Side chains at the interface of a minibinder and molybdopterin converting factor subunit 1

The starting design is a helical minibinder of 94 residues that lays its first and third helices against molybdopterin converting factor subunit 1 from Chara braunii. None of these binders has been made or tested; their structures and binding effects are all predictions.

Target sequence: MPAKIKVRVLFFALVKELLGKAATTMELDEGTDTARLLQLLTTKFPALKSISGSVMIAVNREYVYSPVRINNGDEIAFFPPISGG

Starting binder: PSEEEKLRDKQEYLKLLIDVVINILAKYAPGNPLAGEAKKILRKIKKKVDKMSMKKVDKLLLILAKFINYAVENGFGISDDVLKKFIDDLKKAL

A model of the two together, with the target as the first chain:
């Protein structure tokens, strides 16, 4: 059995509104990255599907632009895409 | 949600974006004096967020969102001109 990690997931702005909650705790397999976490969250919260391709992610308040490994105790924040010109 | 709840939600989002920008500046503009100045201003703003009105919070959110969008679109190459504009915008919003 793969080892498990525990993380705190935070939702802001439109993401919080879509899900109706600000935070959840999740147990993940060790080695899970942020792309896999987003996939798991979209399965758990189907409302997220509409923005899942464009949602922005920060791990421990650091913006991530590509998938990164998640560690035990990490805080992962999901917030809406920032539209620009 | 109540107006008080909406304000609290935006204040929490502003605190997130402040931290994200501070970390972008630390990672991608280390040692740049303008980035240092911007980080100092952002830390000052963060201390005041819980007392800010909706109008000020909205203005700051826009400024920070535009900066993050710029950084992402430019591969985190942050010019001195953009930093000067960002600092000016933050000072005017205070």
């Amino acid at each position: 059995m793969p080892a498990k990690i525990k993380v705190r997931v935070l939702f802001f702005a439109l993401v919080k509104e879509l899900l109706g909650k600000a935070a959840t705790t999740m147990e993940l397999d060790e080695g899970t990255d942020t792309a896999r976490l987003l996939q798991l969250l979209t399965t758990k919260f189907p409302a997220l599907k509409s923005i899942s391709g464009s949602v922005m992610i920060a791990v421990n308040r650091e913006y991530v632009y590509s998938p990164v490994r998640i560690n035990n105790g990490d805080e992962i924040a999901f917030f809406p895409p920032i539209s620009g010109g | 949600p109540s107006e008080e709840e909406k304000l609290r939600d935006k204040q929490e989002y502003l605190k997130l974006l402040i931290d994200v920008v501070i970390n972008i500046l630390a990672k991608y503009a280390p040692g740049n004096p303008l980035a240092g100045e911007a980080k100092k201003i952002l830390r000052k703003i963060k201390k005041k967020v819980d007392k800010m009105s909706m109008k000020k919070v909205d203005k700051l959110l826009l400024i920070l969102a535009k900066f993050i969008n710029y950084a992402v679109e430019n591969g985190f190459g942050i010019s001195d001109d953009v930093l000067k504009k960002f600092i000016d915008d933050l000072k005017k919003a205070l």

Binder helix 1 rests Y13, L16 and L17 on a hydrophobic patch around the target's strand residues F12 and F79. Its D9, D19 and K27 form salt bridges with target K16, R61 and E62, respectively. Binder helix 3 meets target I82 and Y63. Each candidate applies swaps to the incumbent, the best binder so far, and is compared with it.

The first candidate carries E12I and V20E in helix 1, where E12 grazes target F12 and V20 grazes target A58, R61 and Y63. The variant shows sharply reduced predicted binding. No reliable pose emerges, so new contacts cannot be read. Burying a carboxylate at position 20 may be costly, even near an arginine.

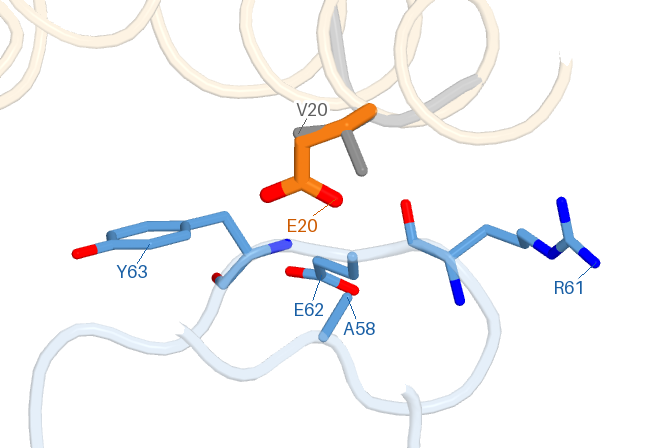
V20E overlaid on the earlier pose near target A58, R61, E62 and Y63, with the old side chain gray, the new one orange and target residues blue. Here and below, any dashes link polar atoms that lie close in one sampled model; the text follows the consensus of the predictions, so the two can differ.

D19P and N23L replace an aspartate paired with target R61 and an asparagine hydrogen-bonded to that arginine's backbone. It seems from the model that these swaps are highly unfavorable to binding. The binder has no dependable placement. Neither new side chain can make those polar bonds, and proline probably disrupts helix 1.

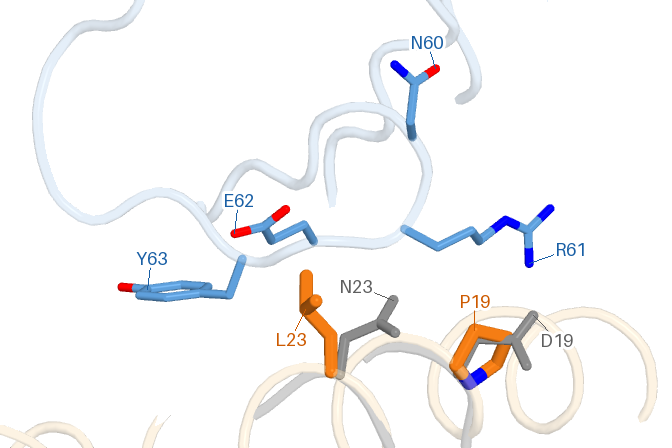
D19P and N23L overlaid on the earlier pose near target N60, R61, E62 and Y63.

Next come D9S, Y13F and Y28H, all in helix 1. D9 pairs with target K16, Y13 lies on target F12, A13, F79 and P80, and Y28 brushes target Y65. After these swaps, the binder is predicted to hold on much more loosely than the incumbent. The serine hardly reaches the lysine, the phenylalanine misses the proline, and the histidine has no steady partner. Target I82 gains binder L17 but loses binder N69. Several small losses may be adding up.

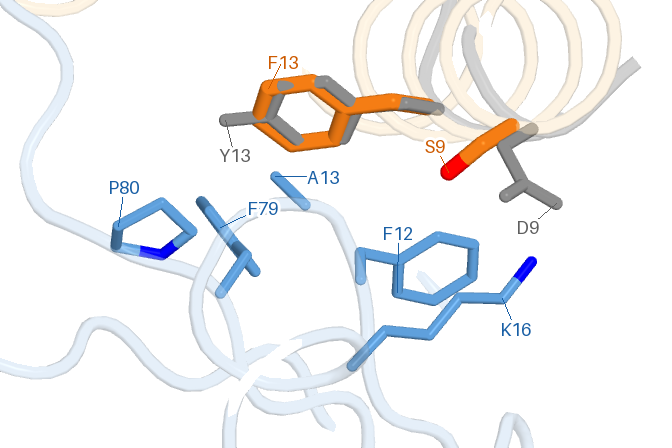
D9S and Y13F with target F12, A13, K16, F79 and P80.

Y13V and K15D exchange that same tyrosine and a lysine that skims target R61. The pair likely makes a far looser binder. The aspartate gains a salt bridge to R61, but the valine reaches only target F12, and binder K46 now sits near the like-charged R61. An extra ion pair apparently cannot replace a ring's broad coverage.

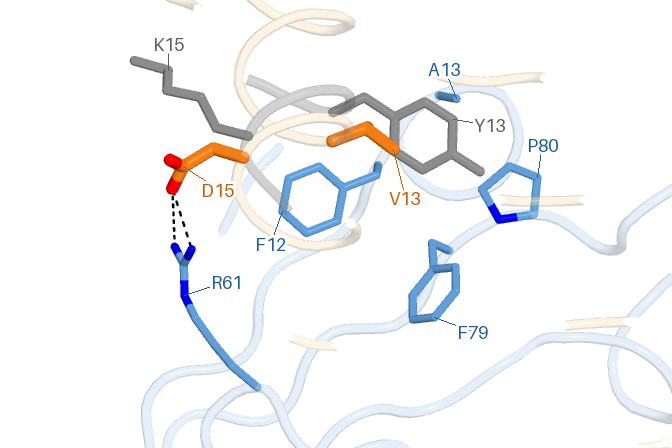
Y13V and K15D with target F12, A13, R61, F79 and P80.

L16V and L17R alter neighboring leucines: L16 nestles against target F12, R61, A77 and F79, and L17 against target F79. Introducing them is expected to lower binding greatly. The model finds no convincing pose. Plausibly, valine leaves a gap while arginine brings charge onto a hydrophobic surface.

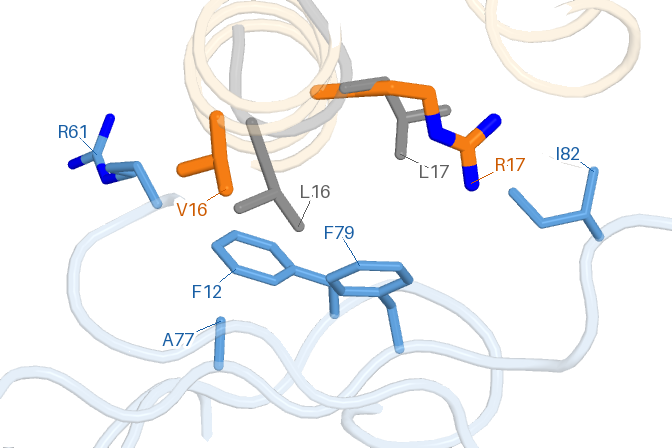
L16V and L17R with target F12, R61, A77, F79 and I82.

Another candidate combines L17I, at the leucine on target F79, with Y28H, at the tyrosine brushing target Y65. This variant shows much weaker computed binding. Yet the isoleucine keeps its contact, and the histidine gains packing and a hydrogen bond with target Y65. Binder D9 and Y13 stop packing on target K16 and P80, respectively, so isoleucine's branch near the backbone may unsettle the helix's fit.

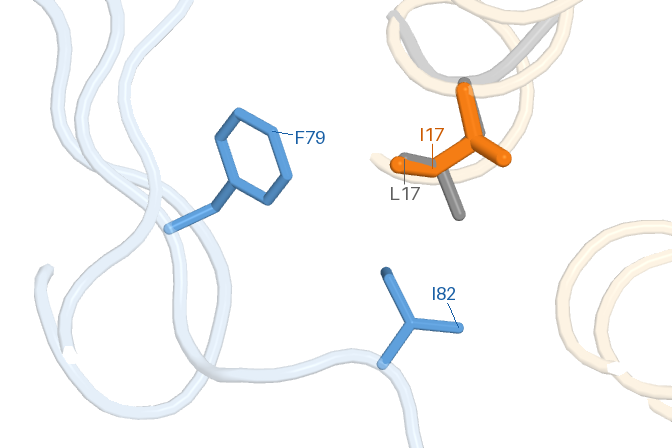
L17I with target F79 and I82.

L16I, Y28K and F76A change the leucine on the hydrophobic patch, the tyrosine near target Y65, and a loop phenylalanine on target Y63 and Y65. In the model, these swaps appear strongly unfavorable to binding. The isoleucine misses target A77 and F79, the lysine only grazes target Y65, and the alanine has no steady contact. Binder K46 again approaches target R61. Thinner hydrophobic packing is a likely cause.

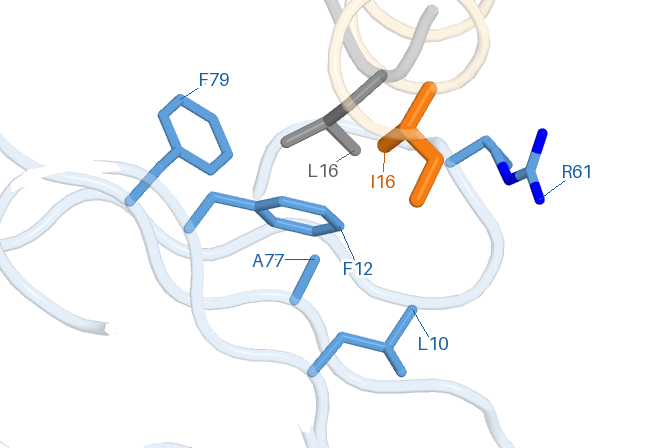
L16I with target L10, F12, R61, A77 and F79.

E12F and N69M replace the glutamate grazing target F12 and a helix 3 asparagine resting on target I82. Afterward, the binder's predicted grip is far looser than the incumbent's. Both new residues add packing, the phenylalanine on target L10 and F12, the methionine on target M56 and I82. However, binder D9 and Y13 lose packing on target K16 and P80, hinting that the added bulk displaces existing contacts.

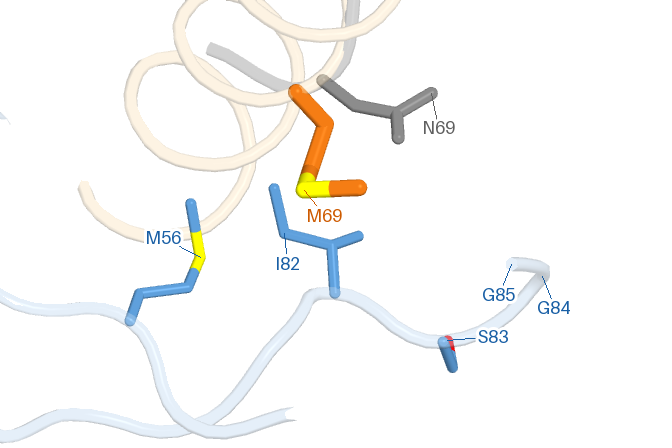
N69M with target M56, I82, S83, G84 and G85.

Y28H now comes with A65G and G75P. Binder Y28 brushes target Y65, binder A65 in helix 3 rests on target I82, and G75 lies in a loop without a steady partner. These swaps likely make a tighter binder, and all three are carried forward in a new incumbent. The contacts do not explain why: the histidine and glycine only graze the target, the proline has no steady contact, and binder F76 leaves target Y63 and Y65. Proline may stiffen the loop, but no swap can be credited alone.

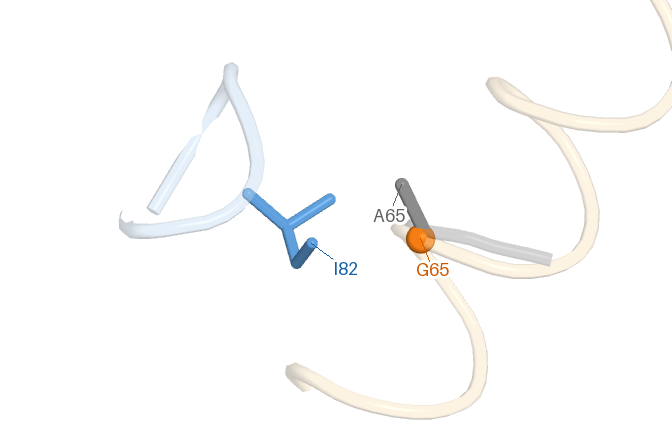
A65G with target I82.

L16M, L62K and G65Q change the leucine on the hydrophobic patch and two helix 3 residues that skim target S83 and I82, respectively. Introducing them is predicted to leave binding essentially intact. The methionine keeps target F12, R61 and F79 but misses A77, the lysine has no steady partner, and the glutamine lies against target I82. Long, flexible methionine seems a reasonable stand-in for leucine here.

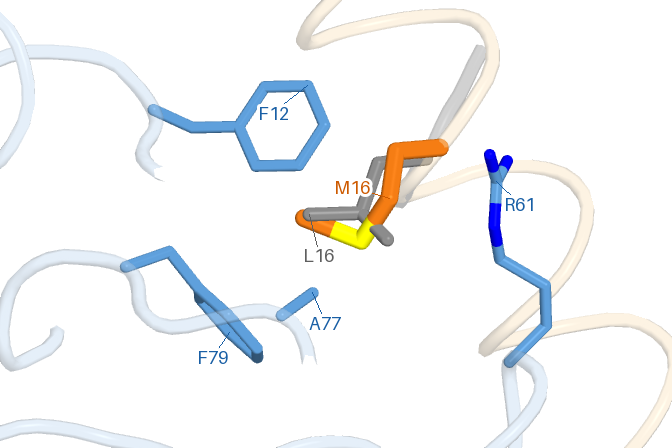
L16M with target F12, R61, A77 and F79.

E12L, L62F and A71R affect residues that lightly touch target F12, S83 and Y65, respectively. The variant shows about the same predicted binding, so the incumbent stays. The leucine still only grazes, the phenylalanine finds no lasting contact, and the arginine settles on target Y65. These positions probably lie on the rim, where a new contact can be worth little.

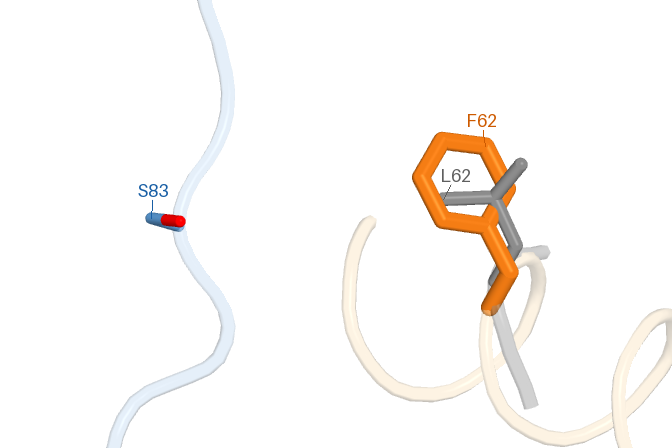
L62F with target S83.

K6I, L60F and D89L sit in helices 1, 3 and 4, where none of the original residues steadily touches the target. The swaps seem inconsequential for modelled binding and are not kept. Their replacements make no steady contact either, so the extra hydrophobic surface presumably has nothing on the target to cover.

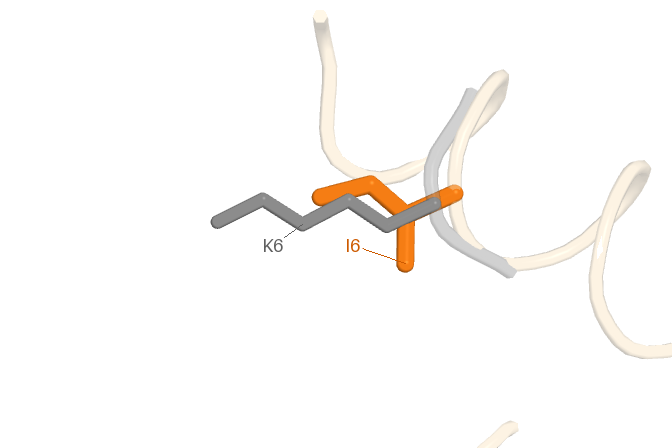
K6I, with no target residue close enough to be drawn.

Y13I, G65Y and A71W replace the tyrosine on the hydrophobic patch and two small helix 3 residues skimming target I82 and Y65. After them, the binder is expected to hold on far more loosely than the incumbent. The new tyrosine covers target F79 and I82, and the tryptophan target Y63 and Y65. But the isoleucine misses target F79 and P80, and binder K46 nears target R61. As with valine, rings or charges added elsewhere apparently cannot make up for the missing ring at position 13.

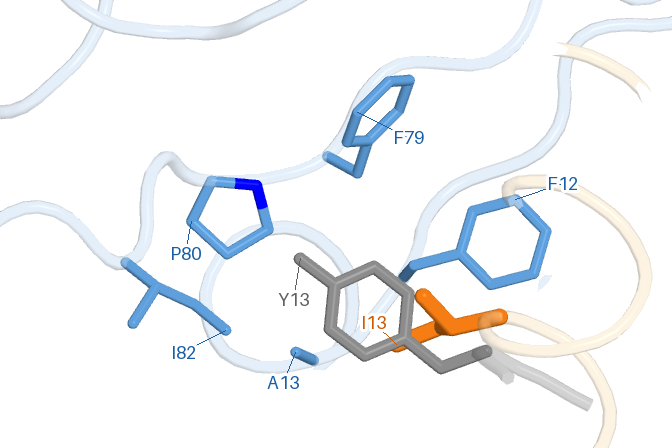
Y13I with target F12, A13, F79, P80 and I82.

L16K, L17F and L62W exchange both leucines on target F79 and the one grazing target S83. Together they likely make a much looser binder. No trustworthy pose results. Lysine would put positive charge in a hydrophobic site beside target R61, and the rings may crowd the interface.

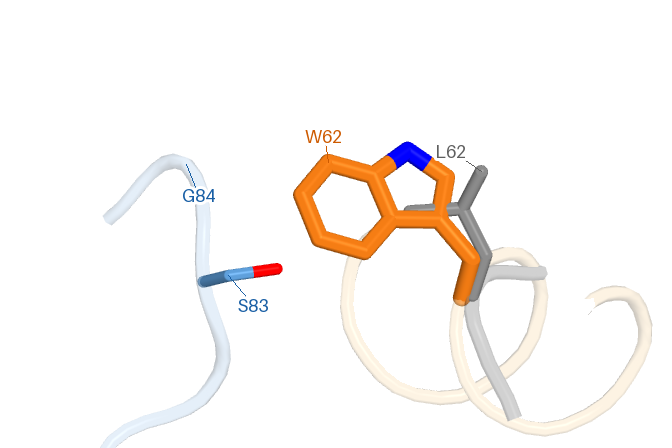
L62W overlaid on the earlier pose near target S83 and G84.

D9R and L17V replace the aspartate paired with target K16 and the leucine on target F79. Introducing them is predicted to lower binding steeply. The placement is again uncertain. Arginine would turn attraction to the lysine into repulsion, and valine may fit the patch poorly.

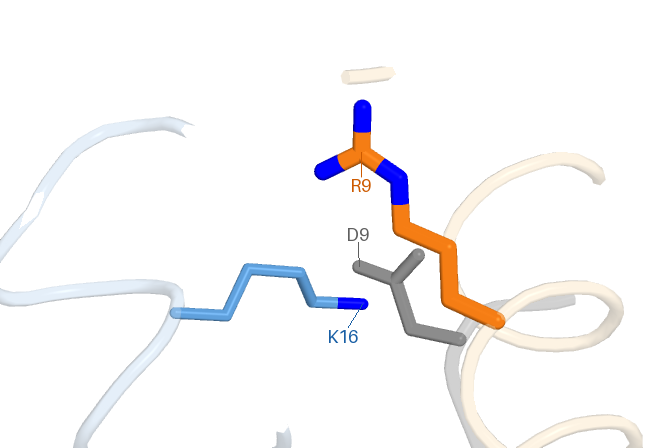
D9R with target K16.

Y13R and I68T change the tyrosine on the patch and a helix 3 isoleucine that now just brushes target M56. The variant shows greatly reduced computed binding. There is no reliable pose to inspect, but both swaps bring more polar groups toward nonpolar surface, where shedding water is probably costly.

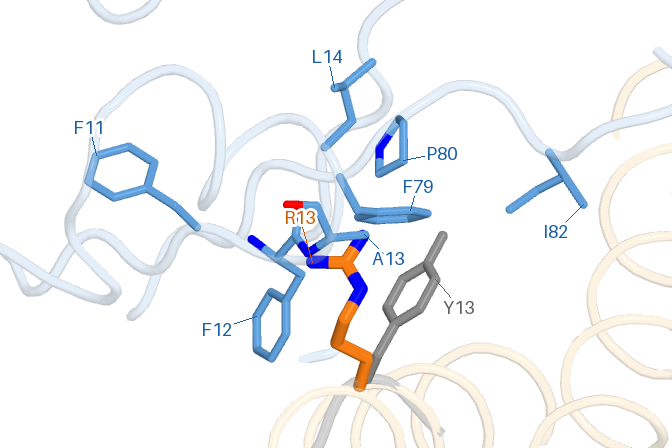
Y13R overlaid on the earlier pose near target F12, A13, F79, P80 and I82.

Y13F and I68L revisit those two residues, the tyrosine on target F12, A13, F79 and P80 and the isoleucine brushing target M56. The pair appears favorable to predicted binding, and both swaps enter the new incumbent. The phenylalanine trades target P80 for I82, while the leucine fits against target M56 and F79. Binder V20 and I24 also close onto target Y63. The two helices seem to form a more continuous hydrophobic face. Y13F also appeared in an earlier, much weaker candidate, so its value may depend on its company.

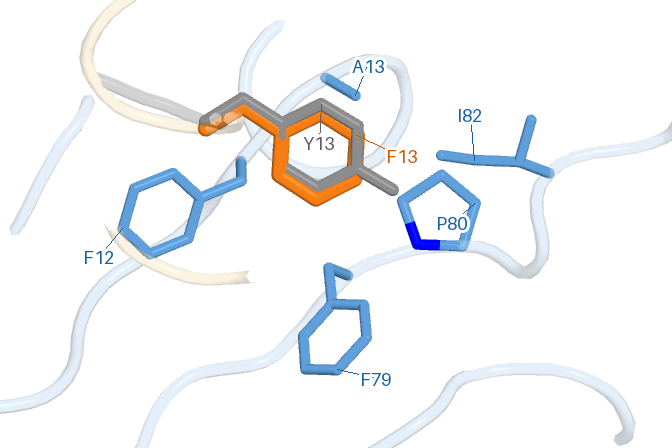
Y13F with target F12, A13, F79, P80 and I82.

D9S, A35G and L64V replace the aspartate paired with target K16 and two residues, in helices 2 and 3, with no steady target contact. After these swaps, the binder is predicted to hold on about as tightly as the incumbent, which stays. The serine hydrogen-bonds to K16, the other two remain out of contact, and binder V72 gains target M56 and Y65. The salt bridge thus looks replaceable in this setting.

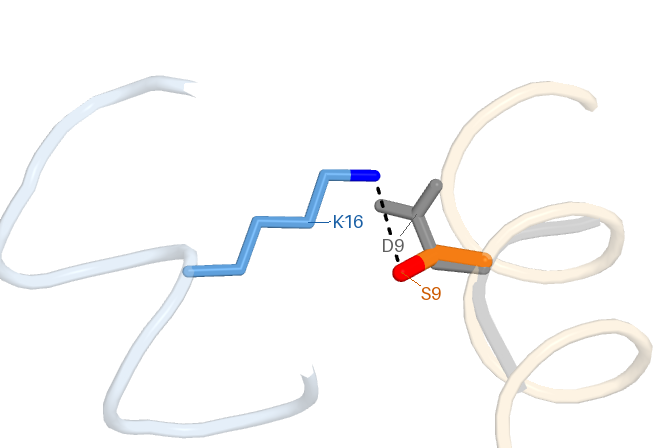
D9S with target K16.

The best design overall is this incumbent, carrying Y13F, Y28H, A65G, I68L and G75P. It has a confidently modelled interface and is predicted to bind better than the start.

Final binder: PSEEEKLRDKQEFLKLLIDVVINILAKHAPGNPLAGEAKKILRKIKKKVDKMSMKKVDKLLLILGKFLNYAVENPFGISDDVLKKFIDDLKKAL

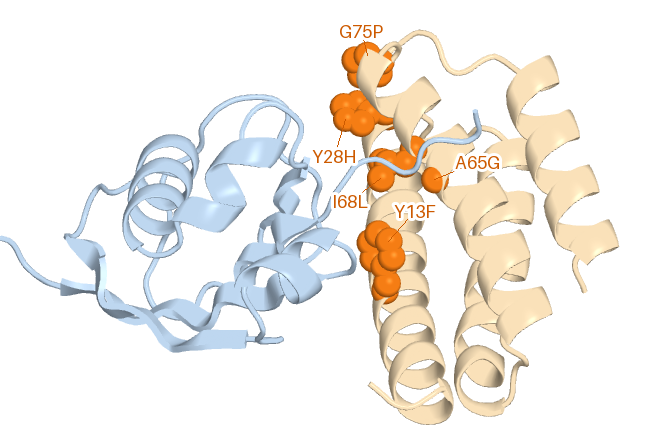
The whole final complex, with the target pale blue, the binder pale orange and side chains that differ from the start as orange spheres.

The predictions favor close hydrophobic coverage of target F12, F79 and M56. That means an aromatic ring at binder position 13, leucine or perhaps methionine at 16, and leucine at 17 and 68. Every candidate that changed binder L17 fared much worse, though always alongside other swaps. Binder V20, I24 and V72 extend the nonpolar face over target Y63, and in the final model binder P75 rests on target Y65.

Around this core, the predictions favor matched polar partners: binder D19 for the charge of target R61, binder N23 for its backbone, binder N69 for the backbone of target I82, and aspartate or possibly serine at binder position 9 for target K16. They argue against charges, valine or isoleucine at binder positions 13, 16 and 17, proline within helix 1, and positive charge near target K16 or R61. Extra bulk at the rim brings no predicted gain, so the fit of the core deserves attention first.